# Design review: a minibinder against 7,8-dihydroneopterin aldolase

The starting design was a helical minibinder of 94 residues that lay against its target mainly through its first two helices. The target was 7,8-dihydroneopterin aldolase from Glycine subgen. Soja. All the structures here were computer models of the complex, and all binding outcomes were predictions drawn from them, not measurements.

Target sequence: MESEALIWGDKLTQRGLSFFGFHGALPEERNLGQKFLVDVDAWMDLKAAGKSDHLSDTVSCTDIYAIAKEILEGSPHILVESVAQKIAVTTLTNHNQISAVRVKVKKPHVAVRGPVDYLGVEIFRRRSDLSE

Starting design: GLSAEEKDKEFKNFQKNMFEVLEEGGYFGNPSFVKVLSDLMERMKKKFKNGEDFDDIDEDMDFDFDDDVSEDEEESYKKALRFVIRSFKRTFRR

A model of the two together, with the target as the first chain:
């Protein structure tokens, strides 16, 4: 049961964030743009905020949203891996209370022949991953 | 007129709006539609950014879809493309 507790440690969650962007390697993706769906989980201790009810004891979901928005609506990336990486690194860099992040980036409208709901990536980064 | 960056921003807003209107129809899941729309958007973008007239962009244009697109799909795709053309002309004729 300790392993389940470690897997399910305190975290901030944001799911289904939607942005329009021009990321992609295909000419059609860069020419037309498309919707991207983003999830961000950020692991941090939430006990203090839960007791105090003070914003200063947590990381605002608005701050994490703004990071994703700036990257998704900013300069185009070739790879969704690069998009996900930049969100993860920026979140960890800006908020030292966050020990790890999970970032999922989906392209739900990919024009691929065949029955595909979406293509995307999901990455996990610890604070230790910031060191080169 | 508008700077190159302002034109680029205005056209990107148009692209976003067209995507939002068309996405519920499932059009972007078909590669033939996506290719035809991409070619159309590139032509429209060039004309807008270059200050050219739009007379040769016409709802009666022939669209070249892949052979495996059904007649019903083709008719649906043509309606979507005509809507995009009408929207383009309404948006940028002012």
């Amino acid at each position: 049961m300790e392993s389940e507790a470690l897997i399910w440690g305190d975290k901030l969650t944001q799911r289904g964030l939607s942005f329009f962007g021009f990321h992609g390697a295909l000419p059609e993706e860069r020419n037309l743009g498309q919707k991207f769906l983003v999830d961000v989980d950020a692991w941090m201790d939430l006990k203090a905020a839960g007791k105090s009810d003070h914003l200063s004891d947590t990381v605002s979901c608005t701050d994490i949203y703004a990071i994703a928005k700036e990257i998704l609506e900013g300069s185009p990336h070739i790879l969704v891996e690069s998009v996900a990486q930049k969100i993860a690194v920026t979140t960890l860099t800006n908020h030292n209370q966050i020990s790890a992040v999970r970032v999922k980036v989906k392209k739900p409208h990919v024009a691929v022949r065949g029955p595909v709901d979406y293509l995307g990536v999901e990455i996990f980064r610890r604070r230790s991953d910031l060191s080169e | 007129g508008l700077s190159a960056e302002e034109k680029d921003k205005e056209f990107k807003n148009f692209q976003k709006n067209m995507f939002e209107v068309l996405e519920e129809g499932g059009y972007f899941g078909n590669p033939s539609f996506v290719k035809v729309l991409s070619d159309l958007m590139e032509r429209m973008k060039k004309k807008f950014k270059n200050g050219e007239d739009f007379d040769d962009i016409d709802e009666d244009m022939d669209f070249d879809f892949d052979d495996d697109v059904s007649e019903d799909e083709e008719e649906s795709y043509k309606k979507a493309l005509r809507f995009v053309i009408r929207s383009f002309k309404r948006t940028f004729r002012r």

The binder's helix 1 covered the target's Phe20 and Phe22 and reached Gln34, Lys35 and His109. Helix 2 lay across the target's Glu28, Asn31 and Leu32, with its first turn beside the target loop spanning Ala111 to Arg113. The binder's Asp68 formed a salt bridge with that arginine.

## Mutant 1

The edit was arginine 94 to glutamine, at the binder's C-terminus, where the arginine had no steady target contact. The binder was predicted to hold on about as tightly as the running best, which remained the starting design. Gln94 made no steady contact either, and the binder's Pro31 lost its packing against the target's Arg113 at no apparent cost.

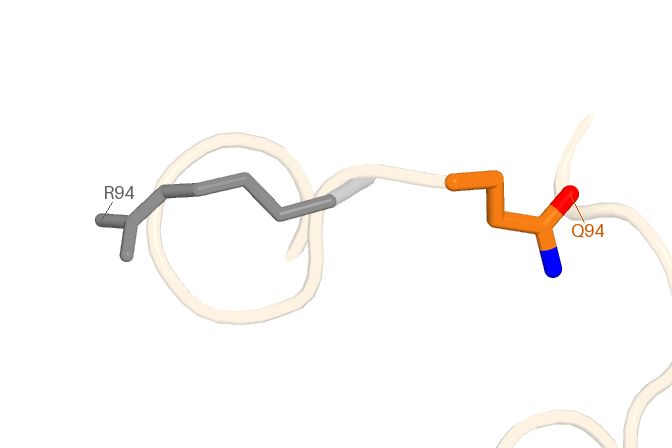
Arginine 94 to glutamine, with no target residue near enough to draw; close-ups show old side chains in gray, new ones in orange and target residues in blue. Dashes in these pictures mark polar contacts in a single prediction; only those that persist from model to model count as bonds in the text.

## Mutant 2

Serine 38 to lysine changed a helix 2 residue that touched the target's Glu28 and Leu32 and hydrogen-bonded to its Asn31. Checked in silico, this looked like a large downgrade. The model could not place the binder with confidence. A long lysine probably did not fit where serine had, whatever attraction Glu28 offered.

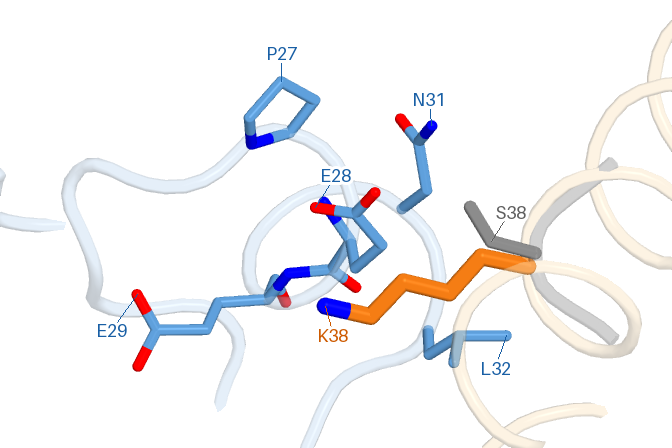
Serine 38 to lysine, laid onto the earlier design's pose, near the target's Glu28, Asn31 and Leu32.

## Mutant 3

This mutant combined phenylalanine 19 to isoleucine, lysine 35 to threonine and aspartate 66 to serine. Phe19, in helix 1, had rested against the target's Phe20, Gln34, Lys35 and His109. The binder's Lys35 had only grazed the target's Glu28, and its Asp66 had grazed Arg113.

The predicted effect on binding was unfavorable. Ile19 reached only the target's Phe20 and Leu32, Thr35 still grazed Glu28, and Ser66 had no steady contact. The binder's Glu23 lost its salt bridge to the target's Lys35 and met Pro108. Losing the broad ring was a plausible cause, though not an isolated one.

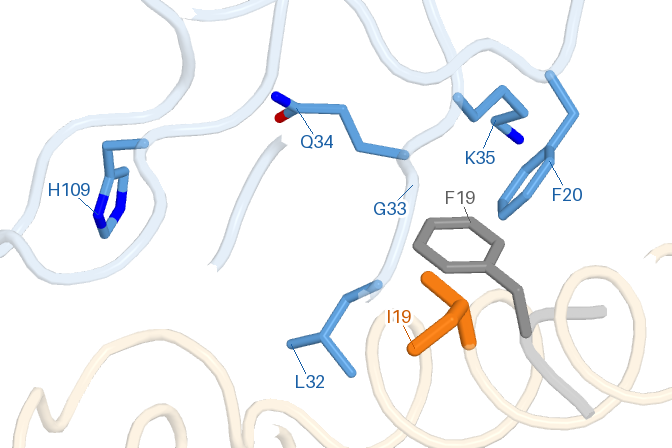
Phenylalanine 19 to isoleucine, with the target's Phe20, Leu32, Gln34, Lys35 and His109.

## Mutant 4

The edits were phenylalanine 19 to glutamine, asparagine 30 to threonine and serine 38 to glycine. Phe19 and Ser38 had anchored one helix each, while the loop residue Asn30 had no steady contact. Engineered into the running best, the set was predicted to loosen binding greatly. No reliable pose emerged, perhaps because both helices lost a contact point at once.

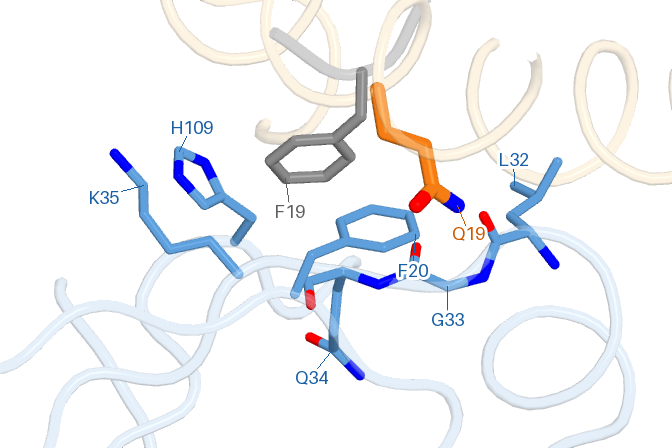
Phenylalanine 19 to glutamine, laid onto the earlier design's pose, near the target's Phe20, Gln34, Lys35 and His109.

## Mutant 5

Here the edits were lysine 16 to isoleucine, methionine 41 to tyrosine and aspartate 68 to tryptophan. The old residues had met the target's Phe20, Leu32 and Arg113, respectively. Predicted binding afterward was weaker. Each replacement kept its partner, although the salt bridge at 68 became simple packing. The binder's Val34 and Lys35 even gained contacts with the target's Leu32 and Glu28, so the contacts gave no clear explanation.

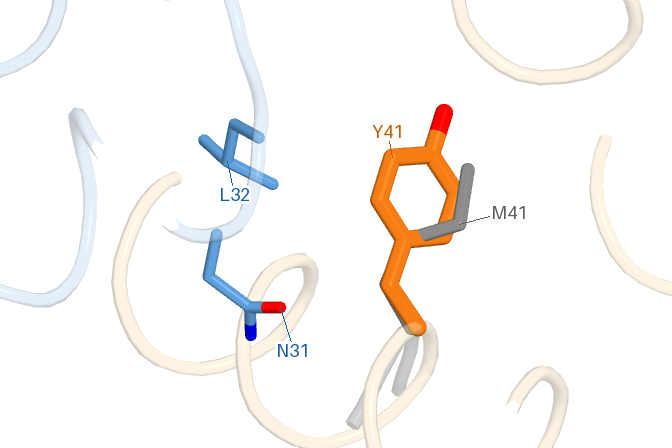
Methionine 41 to tyrosine, beside the target's Asn31 and Leu32.

## Mutant 6

Aspartate 68 to glutamate lengthened the loop residue paired with the target's Arg113. With the edit applied, the hold on the target was expected to persist about unchanged. Glu68 kept the salt bridge, suggesting that the flexible arginine could accommodate either reach. Asp68 stayed in the running best.

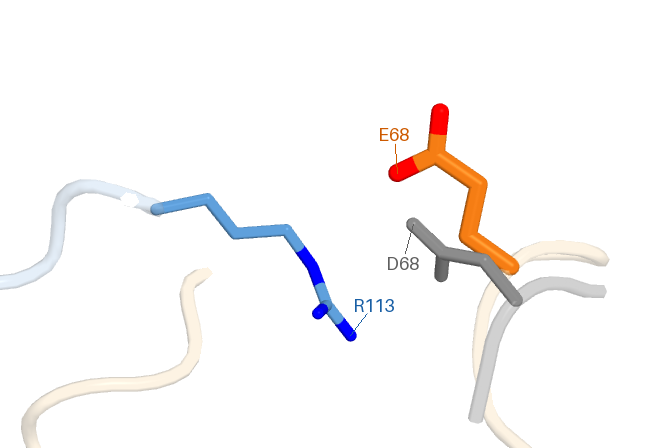
Aspartate 68 to glutamate, with the target's Arg113.

## Mutant 7

Serine 32 to aspartate placed an acid early in helix 2, where the serine had brushed the target's Arg113. The modeled binder held on about as tightly as the running best, and the edit was not kept. Asp32 found no steady partner, and the binder's Asp68 lost its bridge to Arg113. That bridge therefore seemed to contribute little.

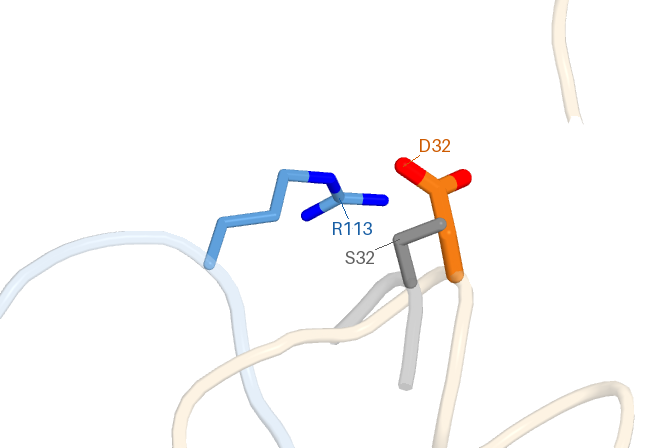
Serine 32 to aspartate, with the target's Arg113.

## Mutant 8

The edits were glutamine 15 to arginine, lysine 16 to tyrosine and aspartate 66 to leucine. Gln15, in helix 1, had touched the target's Phe22 and hydrogen-bonded to the backbone of its Asn31. Lys16 had lain on the target's Phe20, and Asp66 had skimmed its Arg113.

In silico, the combination looked like a severe downgrade, with no trustworthy placement of the binder. Larger neighboring side chains at 15 and 16 may have crowded the target's phenylalanines, but the edits could not be separated.

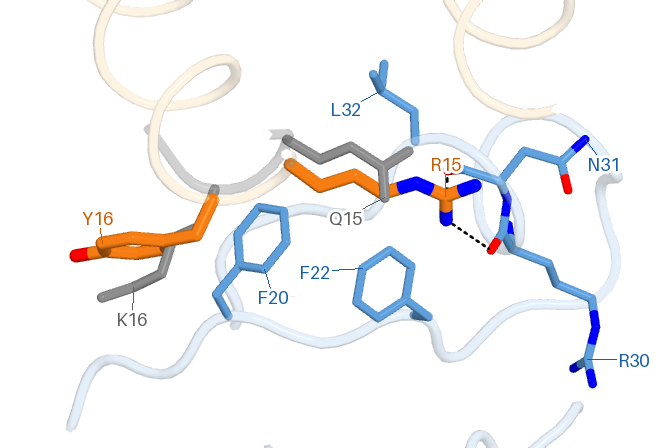
Glutamine 15 to arginine and lysine 16 to tyrosine, near the target's Phe20, Phe22, Asn31 and Leu32.

## Mutant 9

Serine 38 to glycine, this time alone, removed the side chain that met the target's Glu28, Asn31 and Leu32. The computed effect on binding was unfavorable. Gly38 scarcely reached Asn31 and Leu32, and the hydrogen bond was gone. Glycine may also have destabilized the helix. The setback was smaller than in mutant 4, so the other edits there had probably added to it.

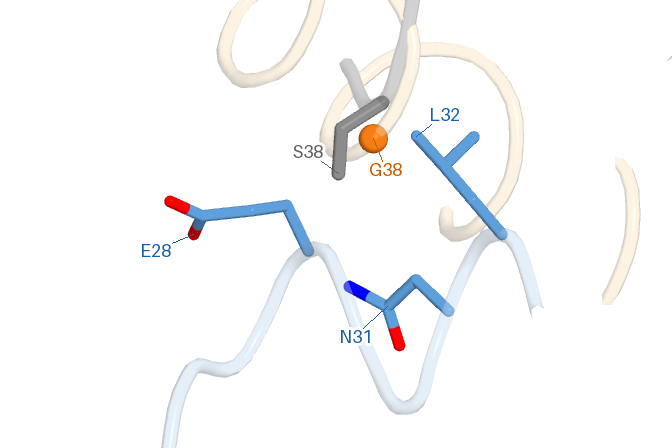
Serine 38 to glycine, with the target's Glu28, Asn31 and Leu32.

## Mutant 10

This mutant carried lysine 9 to glutamine, glutamate 23 to valine and glycine 29 to lysine. Lys9 had no steady contact. Glu23, in helix 1, had formed a salt bridge with the target's Lys35 and touched its His109. Gly29, in the following loop, had lightly met the target's Val110, Ala111 and Val112.

Engineered into the running best, these edits were predicted to tighten binding, and all three were carried forward. Gln9 stayed clear of the target, Val23 kept the His109 contact without the salt bridge, and Lys29 hydrogen-bonded to the backbone of the target's Val116. Lysine's long amine-tipped chain suits such a backbone partner, but no single edit could be credited.

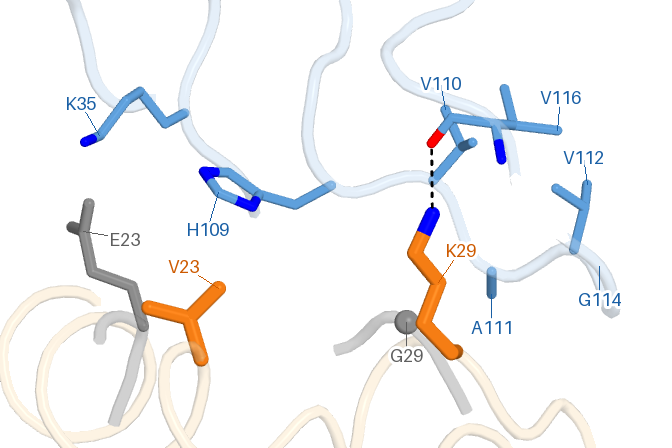
Glycine 29 to lysine and glutamate 23 to valine, with the target's Lys35, His109, Val112 and Val116.

## Mutant 11

Leucine 37 to phenylalanine enlarged a helix 2 residue resting on the target's Leu32. Modeled binding was weaker than for mutant 10. Phe37 met the same leucine and gained no partner, while the bridge from the binder's Asp68 to the target's Arg113 disappeared. Since that bridge had seemed dispensable, a poorer fit of the rigid ring was the likelier reason.

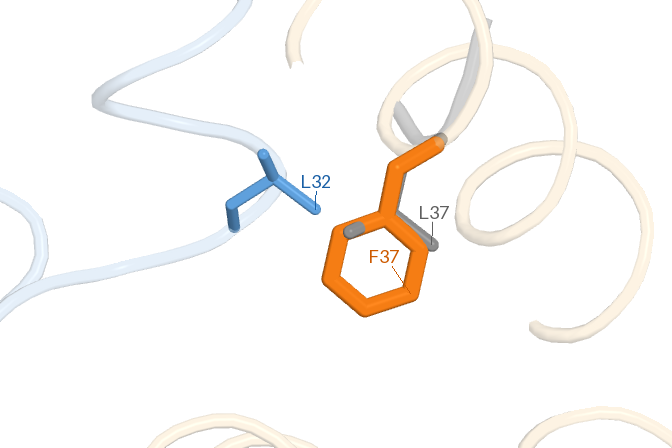
Leucine 37 to phenylalanine, against the target's Leu32.

## Mutant 12

Glutamate 42 to asparagine removed a charge from helix 2, at a position just within reach of the target's Asn31. The hold on the target was expected to remain much the same, and the edit was left behind. Asn42 made the same marginal contact. The binder's Asp68 again parted from the target's Arg113 without an evident penalty.

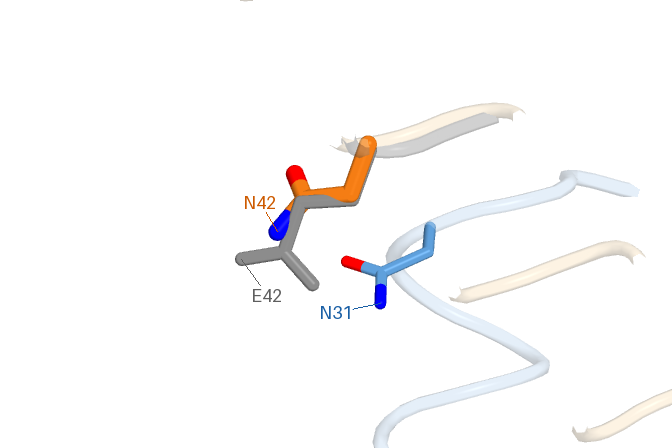
Glutamate 42 to asparagine, near the target's Asn31.

## Mutant 13

Glutamine 15 to asparagine shortened the side chain by one carbon. In the running best, Gln15 had touched the target's Phe20 and Phe22 and hydrogen-bonded to the backbone of its Asn31. After the edit, the binder was predicted to hold on more tightly, and this mutant became the running best.

Asn15 retained those contacts and added a hydrogen bond to the backbone of the target's Leu32. The shorter amide apparently sat at a better distance from that stretch of backbone, with less flexibility to give up on binding.

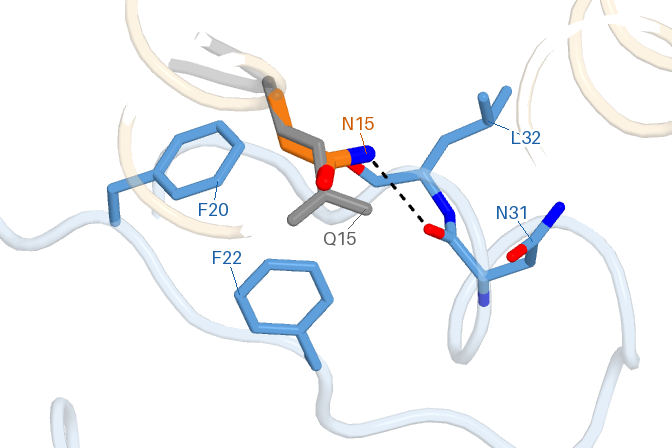
Glutamine 15 to asparagine, with the target's Phe20, Phe22, Asn31 and Leu32.

## Mutant 14

The edits were asparagine 15 to valine, lysine 29 to glycine and glutamate 73 to aspartate. Asn15 had bonded to the target's backbone at Asn31 and Leu32. Lys29 had bonded to the backbone of the target's Val116 and, main chain to main chain, to its Val112. Glu73, in helix 3, had by now formed a salt bridge with the target's Arg113.

Checked computationally, this looked like a downgrade. Val15 packed against the target's Phe20, Phe22 and Leu32 but lost the hydrogen bonds. Gly29 only brushed Val112, Asp73 had no steady contact, and the binder's Pro31 left the target's Ala111. The combined loss of polar contacts probably mattered.

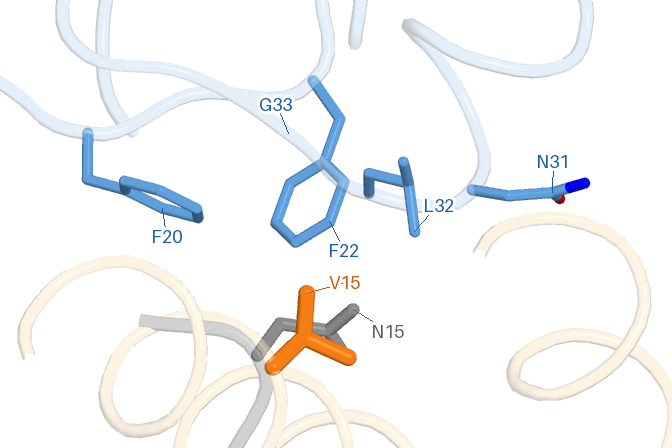
Asparagine 15 to valine, with the target's Phe20, Phe22, Asn31 and Leu32.

## Mutant 15

Serine 38 to threonine added a methyl group to a residue that touched the target's Glu28 and Leu32 and bonded to its Asn31 through both side chain and backbone. The predicted effect on binding was unfavorable.

Thr38 kept the packing but lost the hydrogen bonds. The binder's Glu42 moved against Asn31, while its Lys29 and Pro31 lost their links to the target's Val112 and Ala111. The extra branch may have displaced helix 2. Together with lysine and glycine, this suggested a site needing a hydroxyl with minimal bulk.

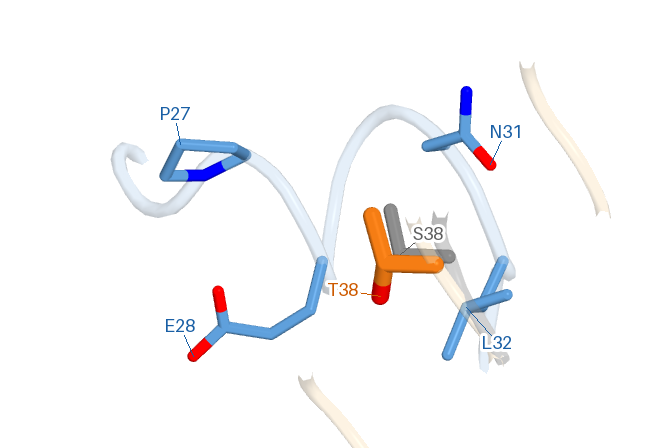
Serine 38 to threonine, with the target's Glu28, Asn31 and Leu32.

## Mutant 16

Helix 2 received proline 31 to isoleucine, methionine 41 to arginine and glutamate 42 to lysine. Pro31 had rested on the target's Ala111, Met41 had rested on its Leu32, and Glu42 had grazed its Asn31. Built into the running best, the edits were predicted to loosen binding sharply.

Arg41 hydrogen-bonded to the target's Asn31 and packed on it and Leu32, Lys42 also met Asn31, and Lys29 gained a bond to the target's Pro108 backbone. However, Ile31 hardly reached Ala111, Asn15 lost its Phe22 contact and Leu32 bond, and Glu73 lost its salt bridge. The new contacts seemingly came at the expense of more useful ones.

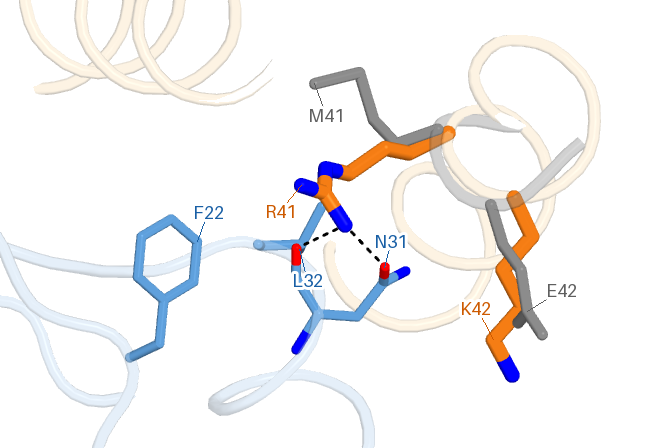
Methionine 41 to arginine and glutamate 42 to lysine, with the target's Phe22, Asn31 and Leu32.

## Mutant 17

The edits were phenylalanine 19 to histidine, lysine 35 to proline and leucine 37 to phenylalanine. Phe19 had filled the site beside the target's Phe20 and His109, while the binder's Lys35 had skimmed the target's Glu28 and its Leu37 had met Leu32. Predicted binding was much weaker, and the pose was uncertain. Each edit was suspect: histidine is smaller and more polar, proline disrupts helices, and Phe37 had already fared poorly alone.

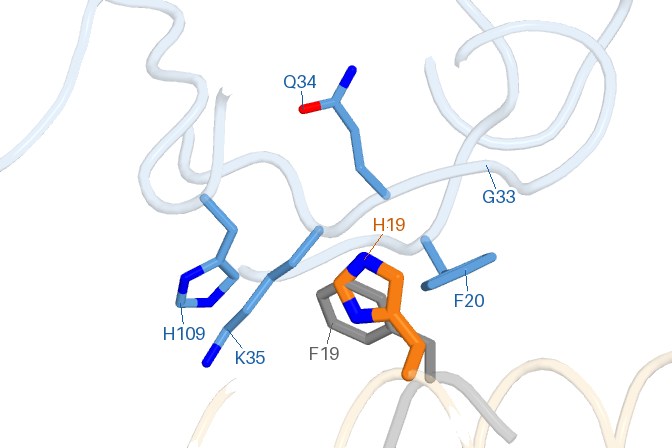
Phenylalanine 19 to histidine, near the target's Phe20, Gln34, Lys35 and His109.

## Mutant 18

Phenylalanine 19 to methionine was made alone, replacing the ring that touched the target's Phe20, Gln34, Lys35 and His109. With this edit, the hold on the target was expected to weaken greatly. Met19 reached only Phe20 and Leu32, as isoleucine had. The binder's Asn15 also lost the target's Phe20, and its Lys29 lost the bond to Val112. Hydrophobicity alone seemed insufficient here, and the broad, flat ring probably helped seat neighboring residues too.

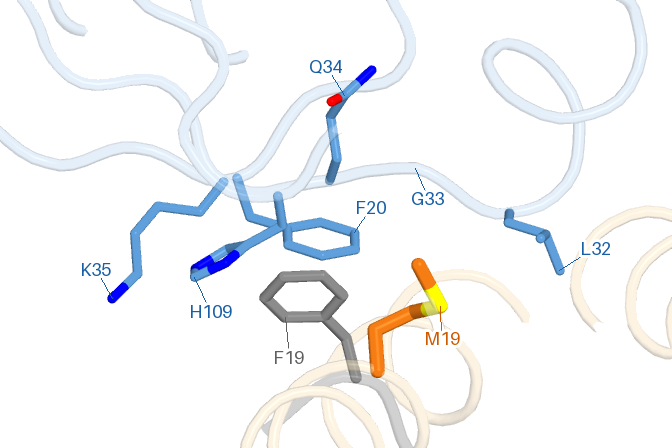
Phenylalanine 19 to methionine, with the target's Phe20, Leu32, Gln34, Lys35 and His109.

## The final design and what the target wants

The best design was mutant 13, which carried lysine 9 to glutamine, glutamine 15 to asparagine, glutamate 23 to valine and glycine 29 to lysine. It was predicted to bind far better than the starting design, with a confidently modeled interface.

Final design: GLSAEEKDQEFKNFNKNMFEVLVEGGYFKNPSFVKVLSDLMERMKKKFKNGEDFDDIDEDMDFDFDDDVSEDEEESYKKALRFVIRSFKRTFRR

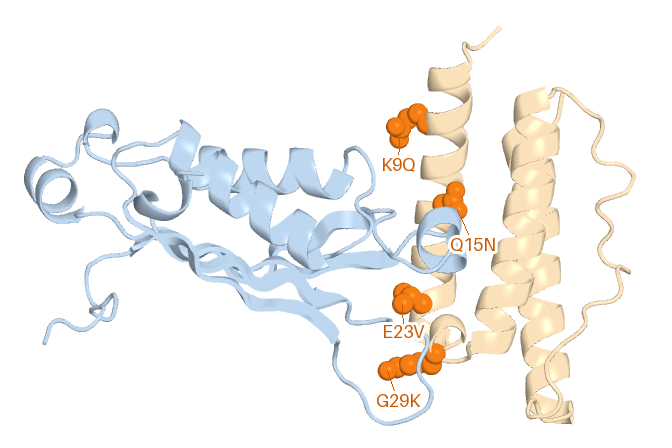
The whole final complex, with the target in pale blue, the binder in pale orange and side chains that differ from the start as orange spheres.

On helix 1, the predictions favored phenylalanine at 19, spanning the target's Phe20, Gln34, Lys35 and His109, and a short amide at 15 to bond with the target's backbone at Asn31 and Leu32. The binder's Lys12 and Lys16 completed the cover over the target's phenylalanines. On helix 2, they favored serine at 38 and leucine at 37, with Val34 and Met41 supplying further nonpolar packing.

Val23 against the target's His109 and Lys29 along its Val112 to Val116 loop were favored only as part of a group. Salt bridges appeared more negotiable than the backbone hydrogen bonds and close packing. The predictions argued against giving up the phenyl ring at 19, enlarging or removing the side chain at 38, and adding bulk against the target's Leu32.